A helical minibinder against an HTH cro/C1-type domain

A phenylalanine, with its broad aromatic face, is the most distinctive residue at this site on an HTH cro/C1-type domain-containing protein from Gammaproteobacteria. Around it, helices and loops supply aliphatic, polar and charged side chains. A helical minibinder of 90 residues was varied against this surface, and each variant was compared with its parent, the best design up to that point. All complexes were computer models, and all outcomes were predictions drawn from them rather than measurements.

Target sequence: MKGFFPVQCTTTLHKIGLLVKEARLRLSIRQVDLAEQADISLRAVRHIEAGNAEGVSLRDFMMALFTLGITDRVFQSLNEDPAFTSRFLDTAGDKRVRLPKSRSEDF

Starting binder sequence: HWLDRIIRAIERLIRRVRDERLRRLLEEALEAARAAREAVESGSPEAGERMDEFLSRMLEAQSEASRLGDPEVAFTLGVLMVRAQREFSQ

Computed backbone of the complex, before any changes:
Amino acid sequence: MKGFFPVQCTTTLHKIGLLVKEARLRLSIRQVDLAEQADISLRAVRHIEAGNAEGVSLRDFMMALFTLGITDRVFQSLNEDPAFTSRFLDTAGDKRVRLPKSRSEDF
Amino acid sequence: HWLDRIIRAIERLIRRVRDERLRRLLEEALEAARAAREAVESGSPEAGERMDEFLSRMLEAQSEASRLGDPEVAFTLGVLMVRAQREFSQ
């Protein structure tokens, strides 16, 4: 039995999967072509595009977005979140560093 | 050398890209690629830093291509960055 995965998370992964599929189709390439060029398995591409990415490694997930050049498009809200619109984010834009993904613990 | 192939691919993109800002970002990436090639070929201890600078310039260019709605340039740059990282890690 796989663990609990909220429907909101599934919905988000489905939306991201649609963006990945749309980007791939605009390039007129097959899923196997994306898998090869992004250095990930065809299974990972298929899971990502179908919205079944909860078991895909974060590495493979990010490689698909990175190779297609849609990482900023997918994570656009990070630039709009008040926690991350500070001077810190401006200095990170010139480096290949991962942006903080943590959020406030005061839900 | 694998960087030679990457450099030639960037040169081809520069010739076909019409947007002035994207072309200048690609030219900066090209200059950084040449500096990285020299550092790698000479065995310089700075090769990692030159590669990081090169990949940073490539990422800036990819982001601009995506903003302009040019998915073919964005994808080409993504592929080149994946290949460069893999080759440098060996």

Substitutions always refer to the binder. M81W, in its fourth helix, scored below the starting design. Neither sequence settled into a reliable position on the target, so no contact could explain the difference. The starting design remained the parent.

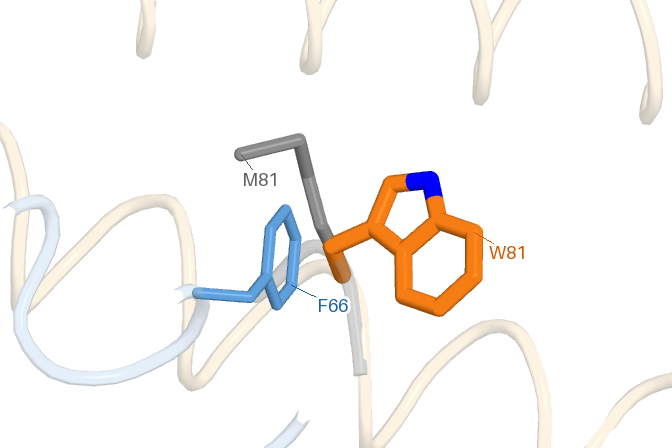
The binder's M81W substitution near target F66, with the old side chain in gray, the new one in orange and the target in blue. Here and below, any dashes link polar atoms that lie close in one sampled model; the text follows the consensus of the predictions, so the two can differ.

F75Y, also in the fourth helix, was predicted to strengthen binding greatly. Where the parent had no dependable placement, the variant docked with Y75 against target L27, I29, T67 and L68. This largely nonpolar patch suits an aromatic ring. The added hydroxyl may have favored one orientation, although no hydrogen bond was identified for it. This variant became the parent.

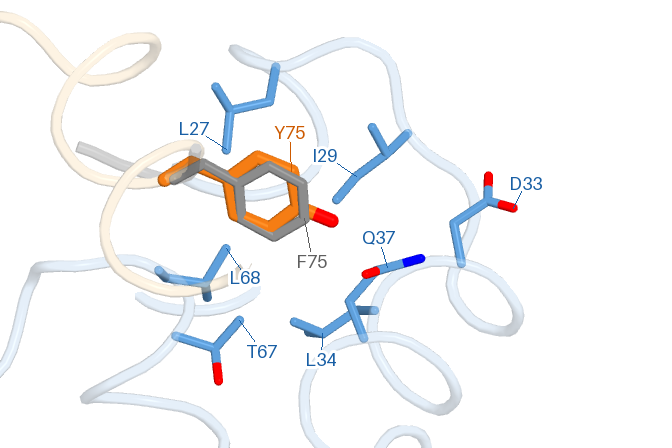
F75Y with target L27, I29, D33, L34, Q37, T67 and L68.

S63N with Y75T scored far below the parent. Binder S63, in the third helix, had hydrogen-bonded to target D72, and Y75 had covered the nonpolar patch, but the variant could not be placed with confidence. Threonine is probably too small to replace the ring, though the longer asparagine could also have disturbed the fit. Both substitutions were dropped.

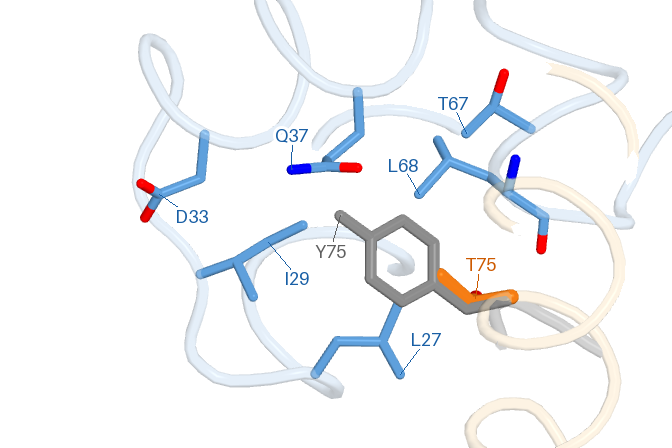
Y75T, with the variant laid onto the earlier design's pose, beside target L27, I29, D33, Q37, T67 and L68.

P71E with R86K, toward opposite ends of the fourth helix, was expected to help. P71 had simply rested against target R26, whereas E71 kept that contact and added a salt bridge. R86 had only grazed target E36 and D39, whereas K86 lay against D39 and formed a salt bridge with it. Better charge pairing was the likely benefit, though the share of each substitution was unknown. Both were carried forward.

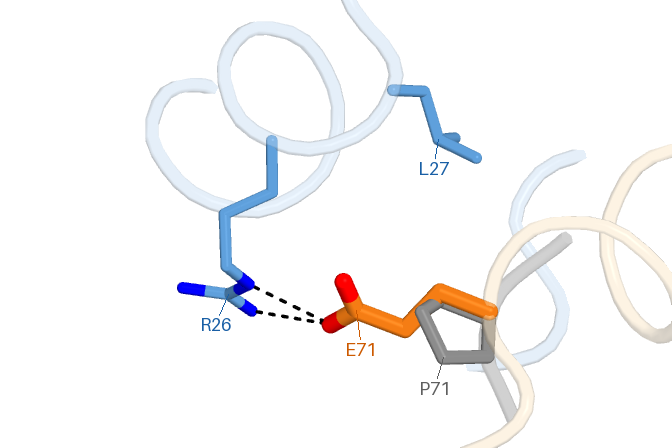
P71E with target R26 and L27.

L59V with M81W scored above the new parent. In the third helix, L59 had made only glancing contact with target F66, while V59 packed against it. W81 took over the methionine's contact with the same ring. Binder Q62 also came to lie against F66, while binder V82 drew away. The pair seemed to enclose the phenylalanine better, but neither substitution could be credited alone. Both were kept, including the tryptophan that had scored poorly in the undocked starting design.

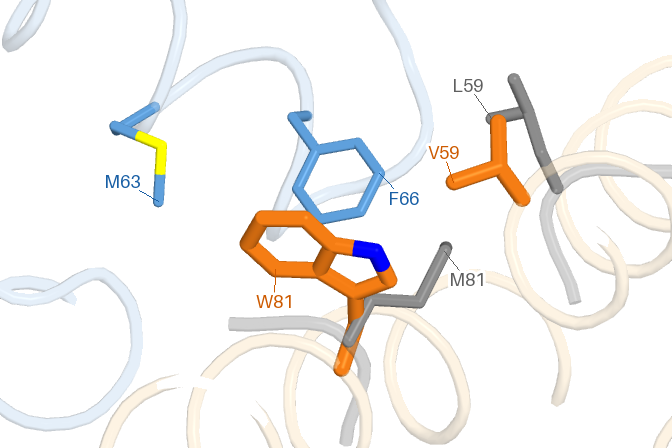
M81W and L59V with target M63 and F66.

E72P, near the start of the fourth helix, left predicted binding about the same. The binder shifted on the target, yet proline lay against target L27 as glutamate had. That contact apparently needed no charge, and proline is often tolerated in the first turn of a helix. The parent was retained.

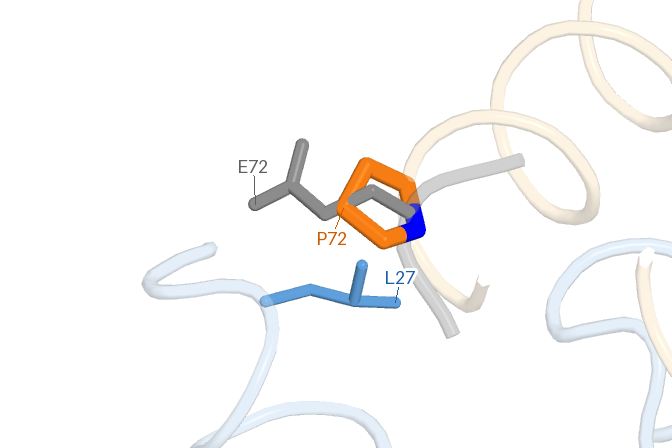
E72P with target L27.

E71D with Y75Q was predicted to weaken binding sharply. The parent's salt bridge from E71 to target R26 and its packing around Y75 gave way to a model with no trustworthy docking. Aspartate keeps the charge but has less reach, and glutamine offers a flexible polar chain in place of a ring. Either could have contributed, and neither was kept.

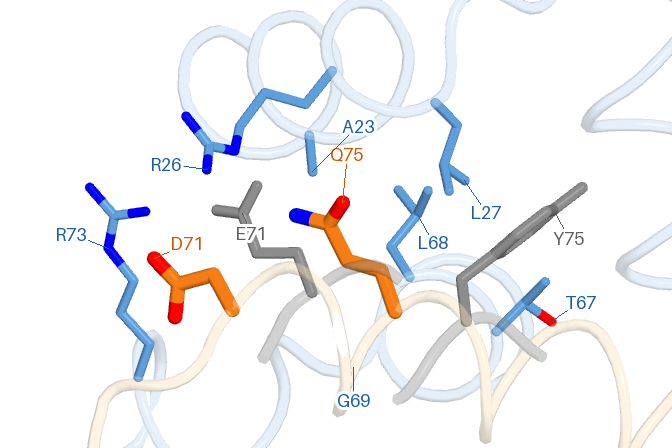
Y75Q and E71D with target A23, R26, L27, T67, L68, G69 and R73.

E71T with R83K scored below the parent. T71 still touched target R26 but, being neutral, formed no salt bridge. In the fourth helix, R83 had hydrogen-bonded to target Q37, which K83 merely brushed. The loss of these polar links plausibly explained the decline, and showed that a like charge did not ensure a like contact. The parent stood.

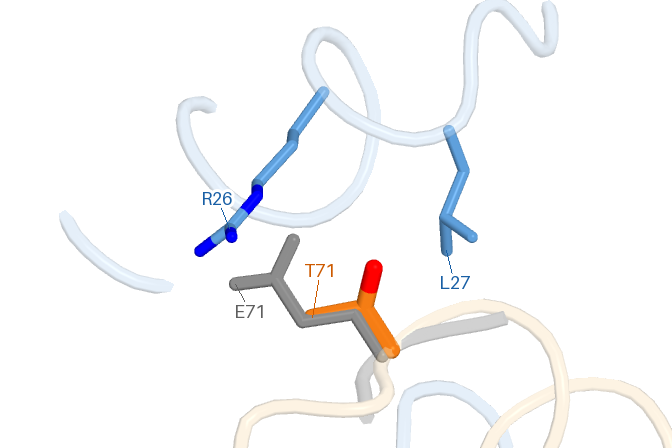
E71T with target R26 and L27.

A74S, in the fourth helix, was expected to hurt. Alanine had lightly touched target T67 and G69, and serine did the same while also grazing L68. So small a change in contacts did not explain the result. A hydroxyl without a partner, or serine's lower helix propensity, may have been the cost. Alanine was retained.

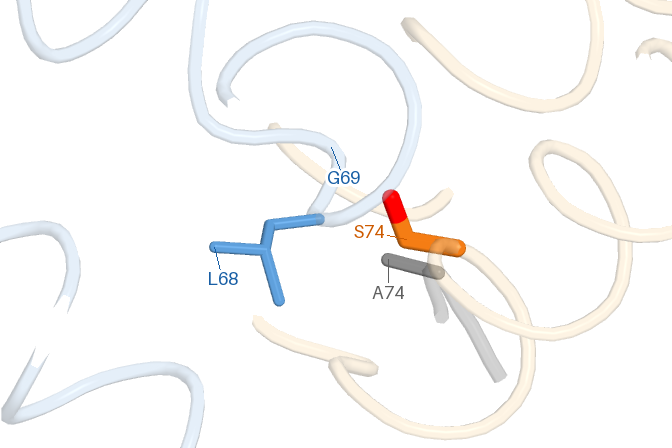
A74S with target L68 and G69.

S66L with K86M scored far below the parent and yielded no reliable complex. Binder S66, in the third helix, had hydrogen-bonded to the backbone of target G69 in a loop, and K86 had paired with target D39. Leucine and methionine side chains can supply neither interaction, which probably mattered, although their effects were not separated. Both were discarded.

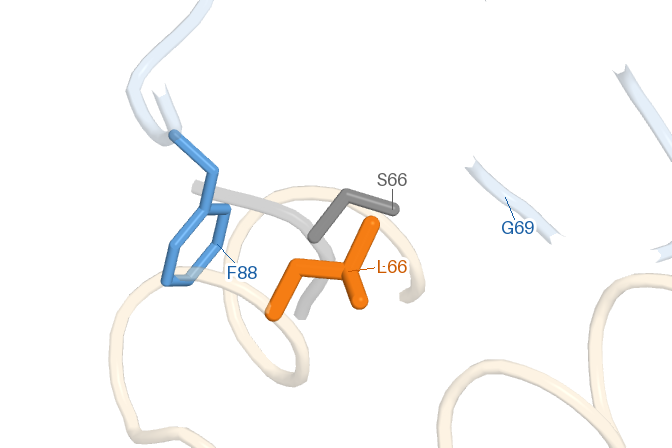
S66L with target G69 and F88.

R83T with K86Y was expected to hurt considerably. The hydrogen bond to target Q37 and the salt bridge to target D39 disappeared, and neither new residue held a steady contact. Binder V82 gained packing against target F66, evidently too little to compensate. This stretch of helix appeared to favor long, basic side chains, and the parent was kept.

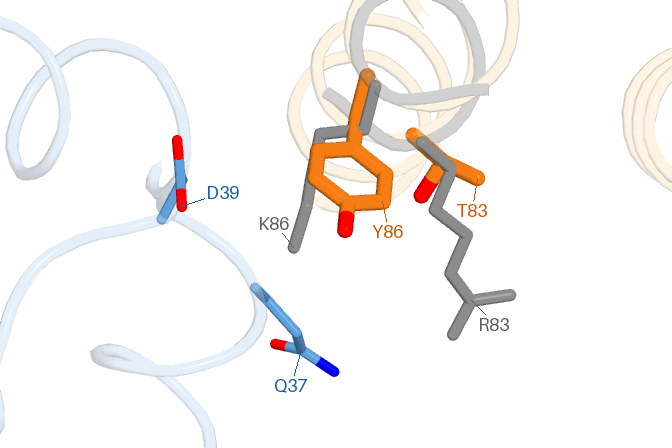
K86Y and R83T with target Q37 and D39.

Y75N was predicted to weaken binding greatly. Asparagine still lay against target L27 and formed new hydrogen bonds to target Q37 and the backbone of T67. It gave up the tyrosine's packing on I29, T67 and L68, however, and binder R83 lost its own bond to Q37. As a lone substitution, it gave the clearest sign that covering this patch was worth more than adding hydrogen bonds. Tyrosine stayed.

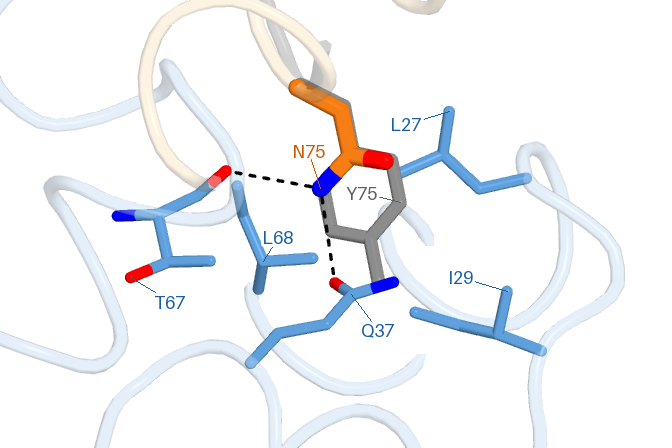
Y75N with target L27, I29, Q37, T67 and L68.

S66T with R83V scored far below the parent. Threonine preserved the serine's hydrogen bond to the backbone of target G69, while valine lost the bond to target Q37 and made no lasting contact. The contacts pointed to position 83, though a cost from threonine's extra methyl group could not be excluded. Neither substitution was adopted.

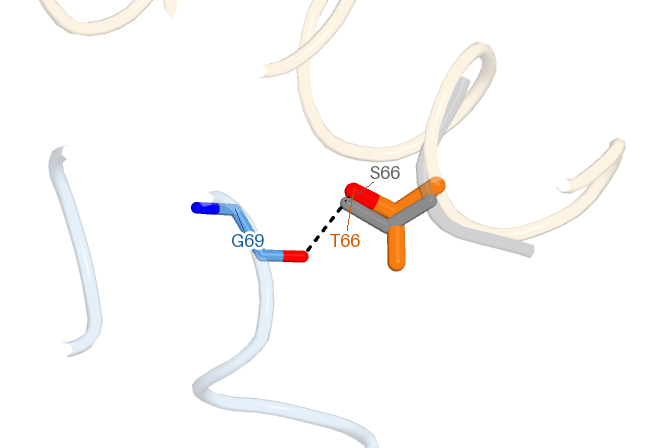
S66T with target G69.

Q62R with V82L was expected to hurt badly. Q62 had both packed against target F66 and hydrogen-bonded to its backbone; R62 bonded to the backbone of F66 and T67 but lost the packing. V82 had lightly touched target Q37, A38, D39, M63, F66 and T67, whereas L82 pressed against M63 and F66. Elsewhere, binder V59 lost its packing on target F66, binder S66 its bond to target G69, and binder Y75 its packing on target L68. The larger side chains may have wedged the surfaces apart, and both were rejected.

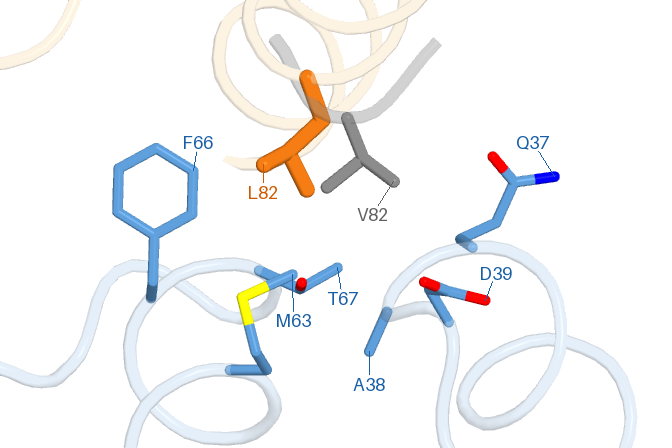
V82L with target Q37, A38, D39, M63, F66 and T67.

V79Q with W81I, both in the fourth helix, scored far below the parent. Position 79 still lay against target Q37 and position 81 against target F66, and binder V82 even gained packing on F66. The contacts therefore did not account for the drop, although isoleucine offers much less surface than tryptophan. The parent was unchanged.

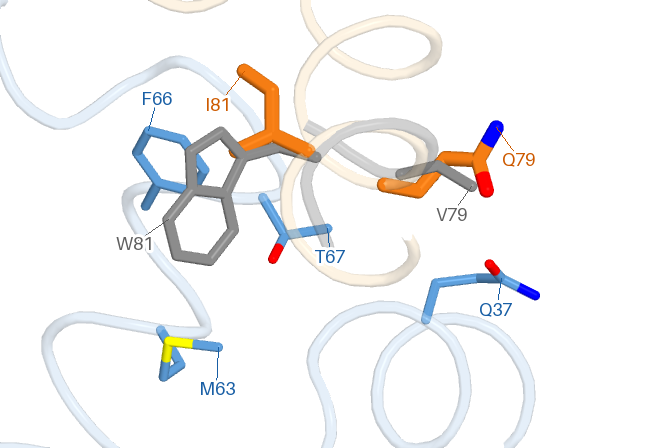
V79Q and W81I with target Q37, M63, F66 and T67.

V79K with W81K was predicted to weaken binding severely. The lysines kept the respective contacts with target Q37 and F66, but binder R83 lost its hydrogen bond to Q37. Placing charges where nonpolar side chains had packed may have carried a desolvation cost. Neither lysine was carried forward.

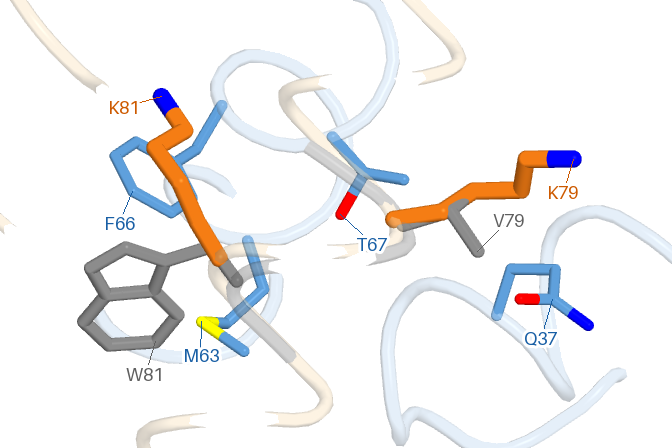
V79K and W81K with target Q37, M63, F66 and T67.

E72D with Y75F scored below the parent. The shorter D72 of the binder only skimmed target L27, against which E72 had packed. F75 reproduced the tyrosine's contacts with target L27, I29, T67 and L68, suggesting that the ring did the packing. The decline could have come from the shorter acid, the missing hydroxyl or both, and the parent was retained.

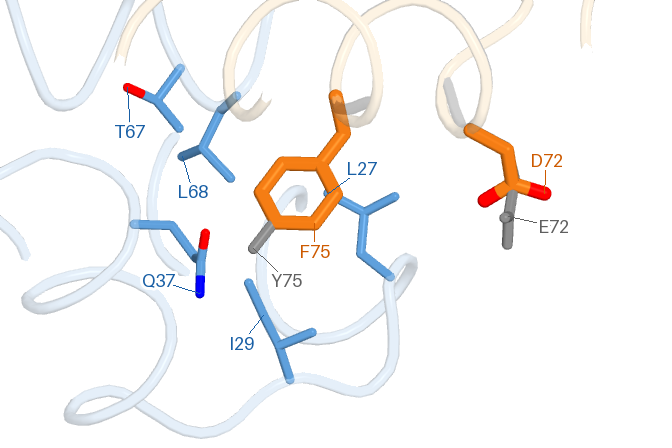
Y75F and E72D with target L27, I29, Q37, T67 and L68.

V82S was expected to hurt greatly. Valine had only light contacts, spread over target Q37, A38, D39, M63, F66 and T67, yet with serine the binder had no dependable placement. Valine may have filled a shallow space that a smaller, polar residue left open, or helped hold the helix in position. It was kept.

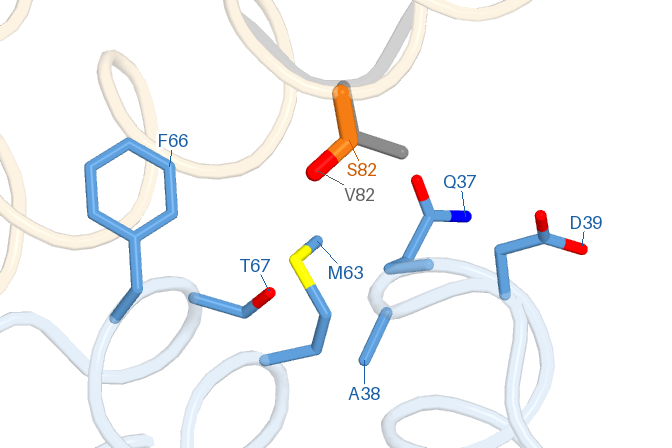
V82S with target Q37, A38, D39, M63, F66 and T67.

The best design overall carried L59V, P71E, F75Y, M81W and R86K. It scored far above the starting design, and its interface was modeled with confidence.

Final binder sequence: HWLDRIIRAIERLIRRVRDERLRRLLEEALEAARAAREAVESGSPEAGERMDEFLSRMVEAQSEASRLGDEEVAYTLGVLWVRAQKEFSQ

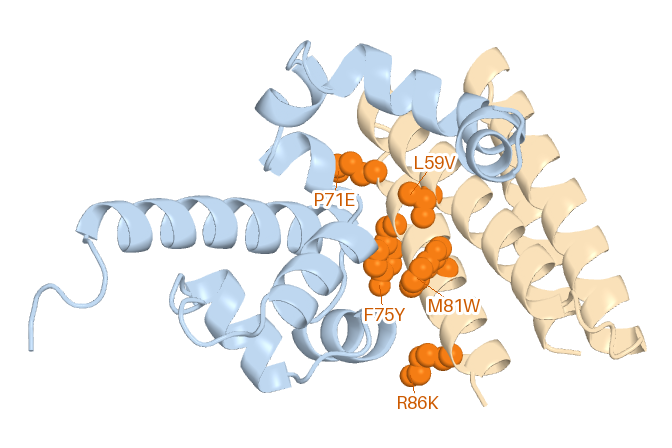
The whole final complex, with the target in pale blue, the binder in pale orange and the side chains that differ from the start as orange spheres.

The predictions favored a binder whose third and fourth helices covered two nonpolar features of the target. The patch formed by target L27, I29, T67 and L68 called for an aromatic ring at binder position 75, preferably tyrosine. Target F66 was best surrounded by binder V59, Q62 and W81. Nearby, the models favored valine at binder positions 79 and 82 and alanine at 74, while position 72 accepted glutamate or proline against target L27.

Around this core, the favored design paired binder E71 with target R26, binder K86 with target D39, and binder R83 with target Q37. Binder S63 and S66 offered small hydroxyl side chains to target D72 and the backbone of G69. Many of these preferences rested on paired substitutions and were less certain than those at positions 74, 75 and 82. The predictions argued against smaller polar residues at 75, serine at 74 or 82, combined bulk at 62 and 82, lysines at 79 and 81, and replacements that gave up the surrounding salt bridges and hydrogen bonds.